# Tuning an antibody Fv against the metallochaperone ArsD

This site on ArsD, an arsenite efflux metallochaperone from an unclassified Fusobacterium, posed a mixed chemical problem. Aromatic and aliphatic side chains lay beside lysines and glutamates, so a binder had to cover greasy surface without stranding the neighboring charges away from water. All structures and binding effects described here were inferred by computation, not observed in experiments.

Target sequence: MKKISIFEPPLSNATGGCGVIVNPELLRITGIISALRNKGIEAERYNYVIDFKKFEENSIVKDFIEKNGVEKLPLVLVEDKIVKAGGYPTKEEILEWLGVSEEF

Starting Fv: VH: EVQLVQSGGGLVKPGGSLRLSCAASGITFSGRSMSWVRQAPGKGLEWVSVILFTGYTFYADSVKGRFTISRDNSKNTLYLQMNSLRAEDTAVYYCARQKLSKKSDDSRDYWGQGTLVTVSS VL: DIQMTQSPSSLSASVGDRVTITCRASQSVGDDVNWYQQKPGKAPKLLIYAADNLESGVPSRFSGSGSETEFTLTISSLHPDDFATYYCQQDRYPPNWTFGQGTKVEIK

Predicted complex (target, then binder):
């Protein structure tokens, strides 16, 4: 079973401060990640600030950010390969990359 | 040989300014987070500031608004600009490239030799 | 802010003694705790990272354990070179990478 990881930009303008702002894209990806985990698939999301250690330890992510800037996040990796940059994946993309039968 | 060589300390009056430097040889700062940690005479270690490899900066409450961490990757050098210095800022200041993860290839912990800053009338 | 409270503040021990130092975090920090050794006039030296991982080149008599809020540094048999001050540090969340107040290990 393959691993998917999403390296996300700072969320300061979406939900990071006071006030309640719901970003539909973030709700959508939260649901997808939860569903993947319920199927026993290793799926992780890393926040740029809180999870900075995960960013710094990953040479692929570091090299990407140094070359392209943080403006090109989110960055999606499957088994240490970049599969998408600049946007969150769709459910269909994730299923295709992971080779998983649809059931969520 | 890996070294973090610090400079820029000294005696300064309250309200004054100093800029600390930390230059690396044998390793690179690019792609790494860097920290300043201080130790007042006879006291314990106090974290002061961090600059993440992406440029985000964080400060201890005691120095916010007065200190600015920065780096120049082309010179492999870390800086701490200290303004509006107070007597309680008197300390030895260490720069560090701290270990972050057990999974990192090149994640050894490196510290400078320390630079004394004395804030006194 | 996350506070790190070390116990004891100081201790006296003889060569060969087993030494245990504890560190309590005011909130859960997972396993994101480091242990440092510092000798007078020197920079801190990393001993243990991520709660229980021995840094390269550190003698195996040093070990770490714990998670969440309670952490322990153990020296199984004290050597003359181990008389120093020891600090725990949490590094889970910027901006509050805080150190414990330190534990001085002295010759009895």
């Amino acid at each position: 079973m393959k691993k998917i990881s999403i390296f996300e930009p700072p969320l300061s303008n979406a939900t990071g401060g006071c006030g309640v702002i719901v970003n539909p894209e973030l709700l959508r990806i939260t649901g997808i990640i939860s569903a993947l985990r319920n199927k026993g698939i290793e799926a992780e999301r890393y926040n740029y600030v809180i999870d900075f250690k995960k960013f710094e330890e990953n040479s692929i992510v570091k090299d990407f950010i140094e070359k392209n800037g943080v403006e090109k996040l989110p960055l999606v990796l499957v088994e240490d390969k970049i599969v998408k940059a600049g946007g969150y994946p769709t459910k269909e993309e994730i299923l295709e990359w992971l080779g998983v039968s649809e059931e969520f | 040989e890996v070294q973090l060589v610090q400079s820029g300390g000294g005696l300064v009056k309250p309200g004054g300014s100093l800029r600390l430097s930390c230059a690396a040889s044998g390793i690179t700062f690019s792609g790494r987070s860097m920290s300043w940690v201080r130790q007042a005479p006879g006291k314990g270690l106090e974290w002061v500031s961090v600059i993440l490899f992406t440029g985000y900066t964080f400060y201890a409450d005691s120095v916010k608004g007065r200190f600015t961490i920065s780096r120049d990757n082309s010179k492999n050098t870390l800086y701490l600009q200290m303004n509006s210095l107070r007597a309680e800022d008197t300390a030895v200041y260490y720069c560090a490239r701290q270990k972050l993860s057990k999974k990192s290839d090149d994640s050894r912990d490196y510290w400078g030799q320390g630079t004394l800053v004395t804030v006194s009338s | 802010d996350i506070q790190m409270t070390q116990s004891p503040s100081s201790l006296s021990a003889s060569v060969g003694d087993r030494v245990t130092i504890t560190c309590r975090a005011s909130q859960s920090v997972g396993d994101d705790v480091n242990w440092y050794q510092q000798k007078p006039g020197k920079a801190p030296k990393l001993l243990i990272y991520a709660a229980d991982n021995l840094e390269s080149g550190v003698p195996s008599r040093f070990s770490g354990s714990g998670s969440e809020t309670e952490f322990t540094l153990t020296i199984s048999s004290l050597h003359p070179d181990d008389f120093a001050t020891y600090y725990c540090q949490q590094d889970r969340y910027p901006p509050n990478w805080t150190f414990g107040q330190g534990t001085k290990v002295e010759i009895k």

Binder residues carry H: for the heavy chain or L: for the light chain, and target residues have no prefix. Numbering runs sequentially along each chain rather than following an antibody scheme. Each trial was compared with the parent, the best design at that point.

## CDR-H2 and its neighbors

Trial 1 substituted F to I at position H:53, and predicted binding was greatly reduced. The parent's CDR-H2 ring had rested against F55, E56, K62 and I65 on the target's helices, whereas the variant could not be placed reliably. A smaller, branched side chain probably could not cover the same surface.

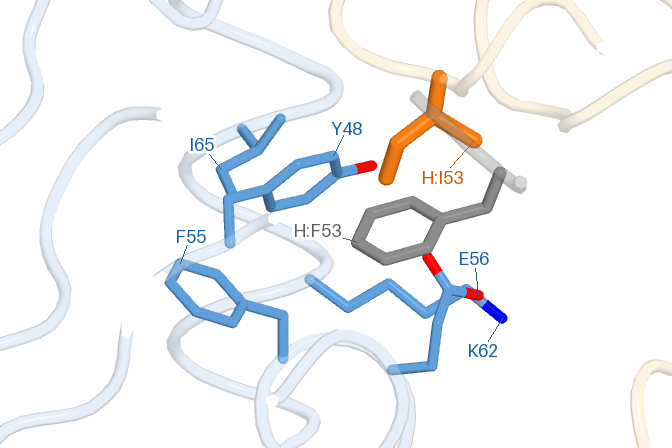
F to I at H:53, with the old side chain gray, the new one orange, and target residues Y48, F55, E56, K62 and I65 blue. In every panel, a dashed line is a polar contact in that particular model; the text counts only contacts that most of the models share.

Trial 2 combined F to P at position H:53 with L to F at position H:100 and was predicted to bind worse. No dependable binding geometry emerged. Besides removing the CDR-H2 ring, it enlarged a CDR-H3 leucine that had lain against F52 and K53, so either substitution could have been responsible.

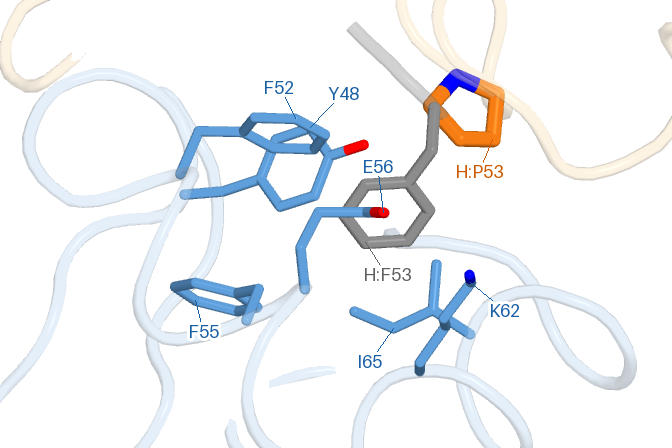
F to P at H:53, beside target Y48, F52, F55, E56, K62 and I65.

In trial 3, F to M at position H:53 and T to P at position H:54 were disfavored by the calculation. H:T54 had hydrogen-bonded to Y48 and touched I65 and V70. The variant's placement was uncertain, though a lost ring and a constrained backbone were both plausible costs.

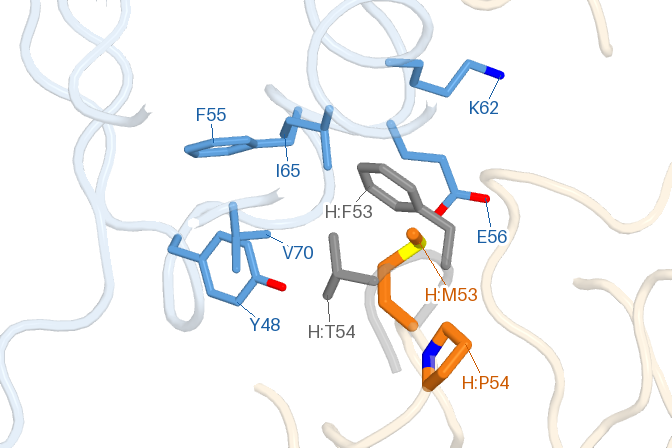
F to M at H:53 and T to P at H:54, overlaid on the parent's pose near target Y48, F55, I65 and V70.

Trial 4 paired S to D at position H:33 with T to A at position H:54, and the modelled interaction got stronger. H:A54 kept contact with Y48 and hydrogen-bonded to it through the backbone. In CDR-H1, H:D33 exchanged serine's hydrogen bonds to E56 for packing that brought like charges together, so the contacts did not readily explain the gain. Both substitutions were carried forward.

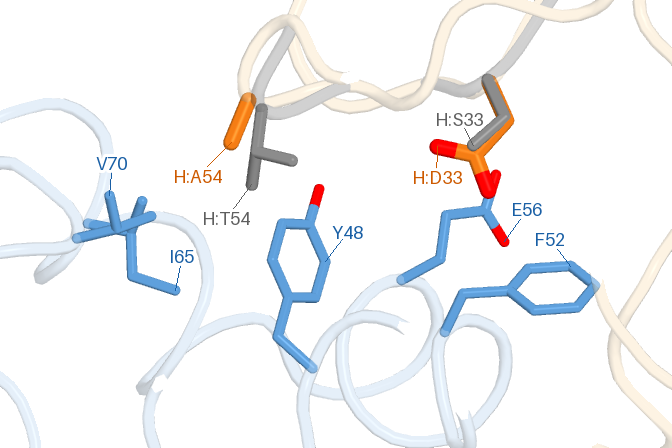
S to D at H:33 and T to A at H:54, with target Y48, F52, E56, I65 and V70.

## Around target F52 and K53

Trial 5, F to M at position H:58 plus D to P at position L:91, was predicted to be severely damaging. H:F58 had covered V49, while L:D91 in CDR-L3 had held K53 through a salt bridge and a backbone hydrogen bond. The new complex was unreliable, but proline could not have supplied that negative charge.

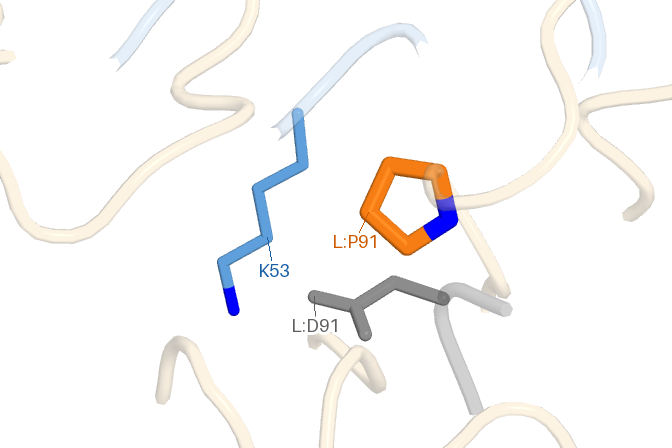
D to P at L:91, beside target K53.

With L to A at position H:100 and R to Y at position L:92, trial 6 was predicted to bind far worse. H:L100 had pressed against F52 and K53, whereas L:R92 had only grazed I50 and F52. Lost leucine packing seemed a reasonable explanation, although no trustworthy structure supported it.

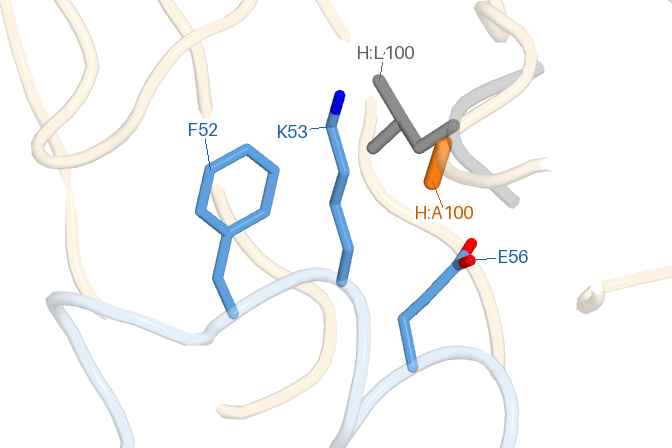
L to A at H:100, overlaid on the parent's pose near target F52, K53 and E56.

## The heavy chain along the target helices

Trial 7 changed S to W at position H:30, which reduced predicted binding. The serine had hydrogen-bonded to E66, and the variant found no convincing orientation. A bulky indole may have been a poor replacement for a small hydroxyl at this acidic edge.

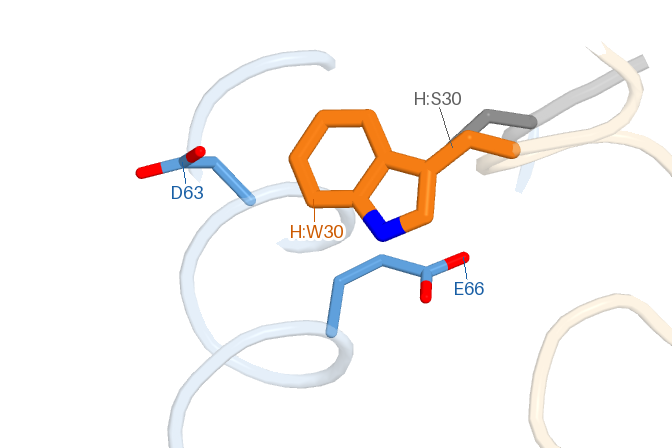
S to W at H:30, near target D63 and E66.

D to I at position H:33, in trial 8, made the modelled interaction weaker. Isoleucine removed the close approach of like charges and lay against both F52 and E56. That looked attractive on paper, so the contacts left the result unexplained.

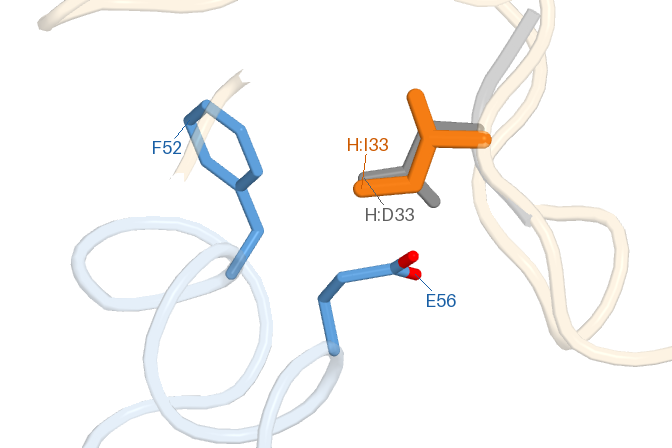
D to I at H:33, with target F52 and E56.

Trial 9 tested F to W at position H:53 and was disfavored by the calculation. Tryptophan reached E66 and hydrogen-bonded to E56, which also gained a salt bridge from H:K102. However, the ring left F55, H:G31 lost its bond to E66, and H:L100 came away from K53. The larger ring apparently fitted only by disturbing its surroundings.

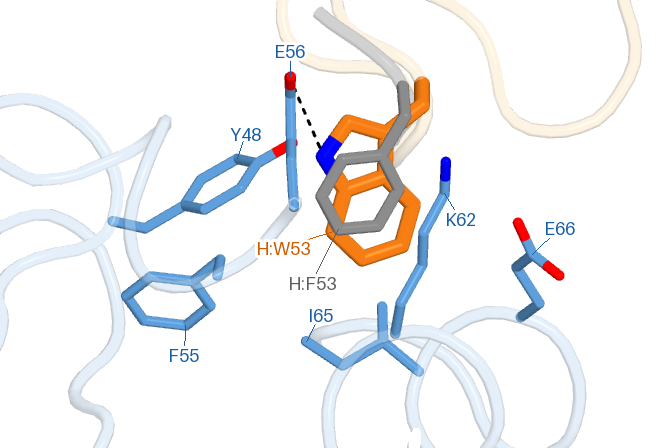
F to W at H:53, among target Y48, F55, E56, K62, I65 and E66.

In trial 10, G to P at position H:31 sharply reduced predicted binding. The glycine backbone had hydrogen-bonded to K62 and E66, and the variant had no well-defined placement. Proline lacks an amide hydrogen and restricts backbone angles, either of which could have disrupted that arrangement.

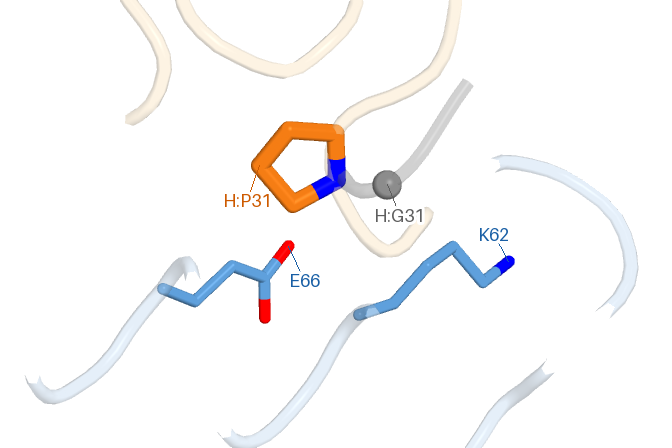
G to P at H:31, overlaid on the parent's pose beside target K62 and E66.

## The light-chain loops and their heavy-chain neighbors

Trial 11 introduced P to D at position L:95, and predicted binding was greatly improved. Neither residue touched the target consistently, so direct contacts offered no explanation. Releasing a proline constraint in CDR-L3 or adding negative charge might have helped indirectly. This variant became the parent.

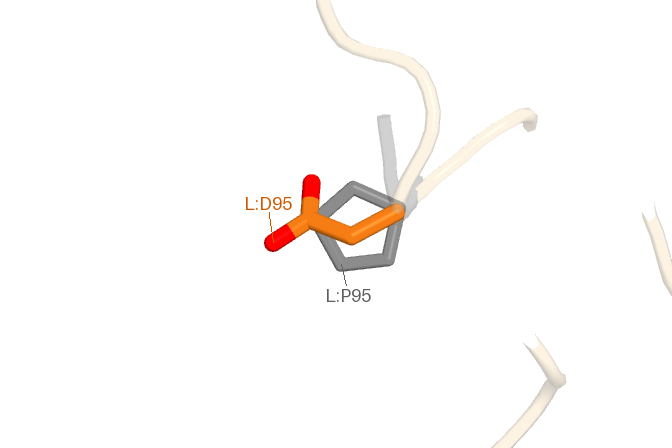
P to D at L:95, with no target residue close enough to be drawn.

Trial 12 joined L to P at position H:52 with D to E at position L:32, and the modelled interaction got much weaker. H:P52 still met Y48 and F52, and L:E32 preserved the CDR-L1 salt bridge to K53. Elsewhere, H:D33 lost its packing against E56 and H:S101 its hydrogen bond to E57. These shifts hardly accounted for so large a drop.

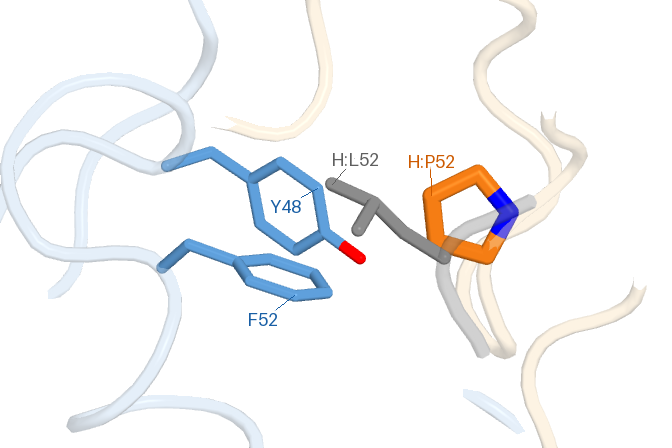
L to P at H:52, beside target Y48 and F52.

D to I at position H:33 and V to L at position L:33 were predicted to be damaging in trial 13. H:I33 touched F52 but gave up aspartate's contacts with E56, including a backbone hydrogen bond. H:G31 also lost its bond to K62, and H:F53 left E56. Position L:33 made no lasting target contact in either form, and the result echoed trial 8.

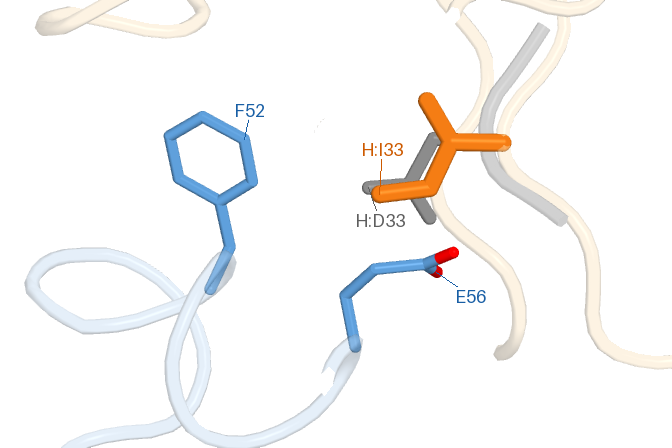
D to I at H:33, near target F52 and E56.

Trial 14 combined L to P at position H:52 with P to A at position L:94 and was predicted to bind better. L:A94 retained V49 and F52, reached Y48, and formed a backbone-to-backbone hydrogen bond with V49, perhaps using the amide hydrogen that proline lacked. H:S101 and H:K102 engaged K53 as H:L100 withdrew from it, while H:P52 left F52 and H:A54 lost its bond to Y48. Since H:P52 had also appeared in trial 12, its companion substitution probably mattered, though neither was tested alone. Both entered the parent.

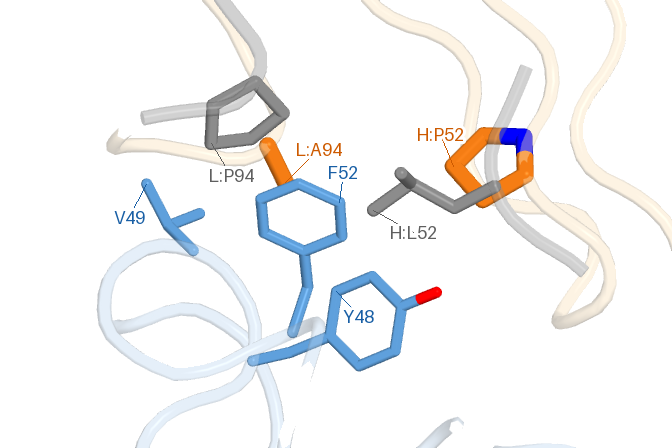
P to A at L:94 and L to P at H:52, with target Y48, V49 and F52.

## The aromatic side chains of CDR-H2

Trial 15 substituted Y to G at position H:56 and was strongly disfavored by the calculation. Tyrosine had spanned P10, Y48 and V70 in the target's loops, whereas glycine made no persistent contact. New backbone hydrogen bonds, from H:G55 to Y48 and H:L100 to K53, apparently could not repay the lost ring.

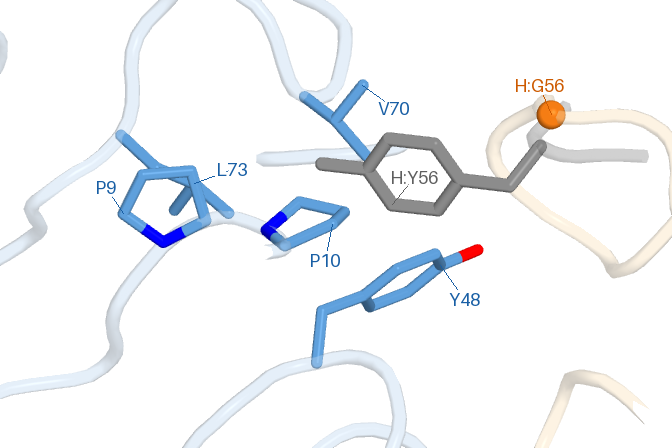
Y to G at H:56, with target P9, P10, Y48, V70 and L73.

In trial 16, F to Q at position H:53 and K to E at position H:102 weakened the modelled interaction. Glutamine merely brushed E66, abandoning the ring's broad packing. The charge reversal removed H:K102's salt bridge to E56 and its contact with K53. Either loss could have contributed.

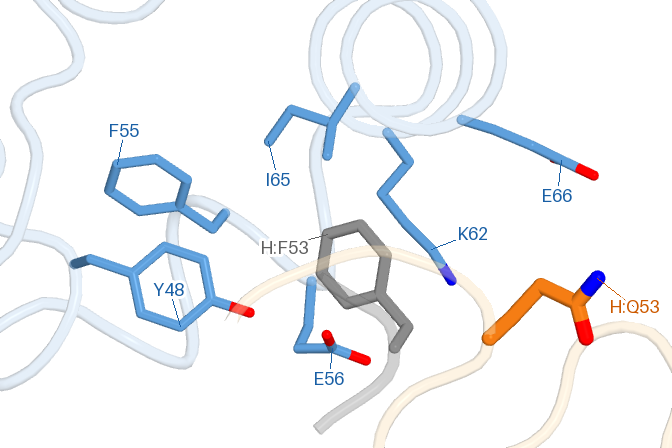
F to Q at H:53, among target Y48, F55, E56, K62, I65 and E66.

Trial 17, F to I at position H:53 with Y to F at position L:93, was predicted to bind worse. Isoleucine only skimmed E56 and K62, consistent with the poor coverage inferred in trial 1. L:F93 kept I50 but lost V49.

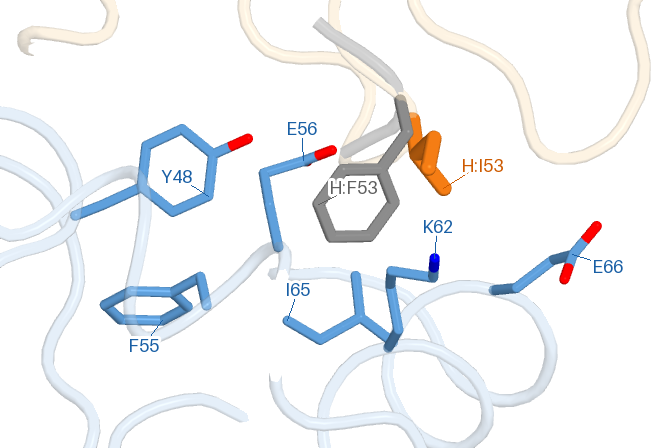
F to I at H:53, beside target Y48, F55, E56, K62, I65 and E66.

Trial 18 paired F to E at position H:53 with R to W at position L:92, and predicted binding fell steeply. In this parent, L:R92 had hydrogen-bonded to the backbone of I50. The variant could not be positioned with confidence, but a carboxylate near E56 and E66 would probably have added repulsion to the lost packing.

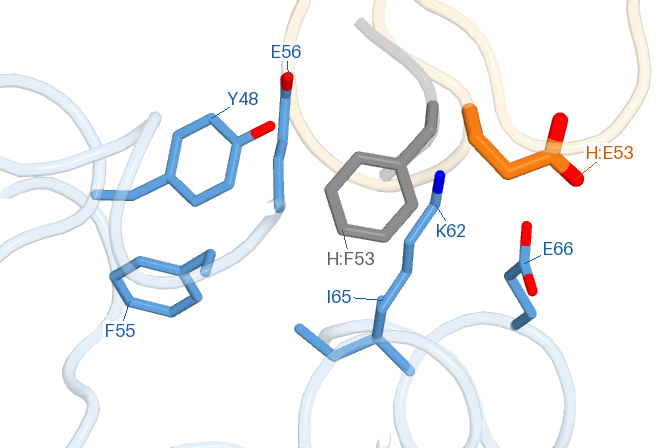
F to E at H:53, overlaid on the parent's pose near target F55, E56, K62, I65 and E66.

## The whole interface

The best design came from trial 14. It had a confidently modelled interface and was predicted to bind far better than the start, carrying H:D33, H:P52, H:A54, L:A94 and L:D95.

Final Fv: VH: EVQLVQSGGGLVKPGGSLRLSCAASGITFSGRDMSWVRQAPGKGLEWVSVIPFAGYTFYADSVKGRFTISRDNSKNTLYLQMNSLRAEDTAVYYCARQKLSKKSDDSRDYWGQGTLVTVSS VL: DIQMTQSPSSLSASVGDRVTITCRASQSVGDDVNWYQQKPGKAPKLLIYAADNLESGVPSRFSGSGSETEFTLTISSLHPDDFATYYCQQDRYADNWTFGQGTKVEIK

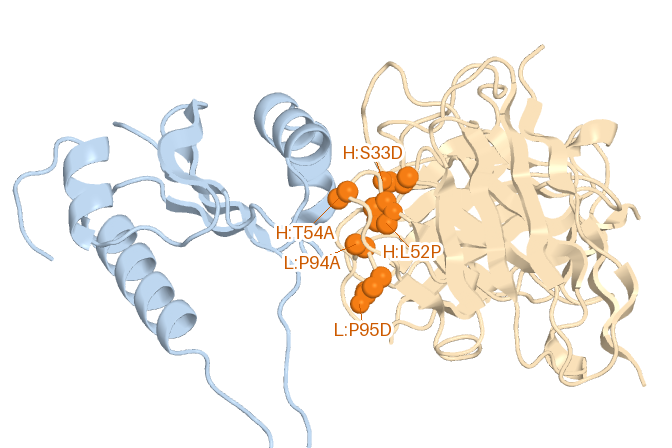
The final complex, with the target pale blue, the binder pale orange, and side chains that differ from the start as orange spheres.

The predictions favored aromatic coverage from CDR-H2, with phenylalanine at H:53 against the helices and tyrosine at H:56 over P10, Y48 and V70. Nonpolar H:L100 and L:W97 covered F52, acidic L:D32 and L:D91 paired with K53, and basic H:K102 paired with E56. Aspartate was preferred over isoleucine at H:33 despite the nearby negative charge. In CDR-L3, the calculations favored aspartate over proline at L:95 and, alongside H:P52, alanine at L:94, whose backbone bonded to V49.

The clearest things to avoid, by these predictions, were shrinking or enlarging H:F53, stripping the ring from H:56, adding bulk at H:30, and replacing H:G31 with proline. Removing the charge at L:91, reversing it at H:102, or resizing H:L100 also looked unfavorable, though that evidence came only from paired substitutions.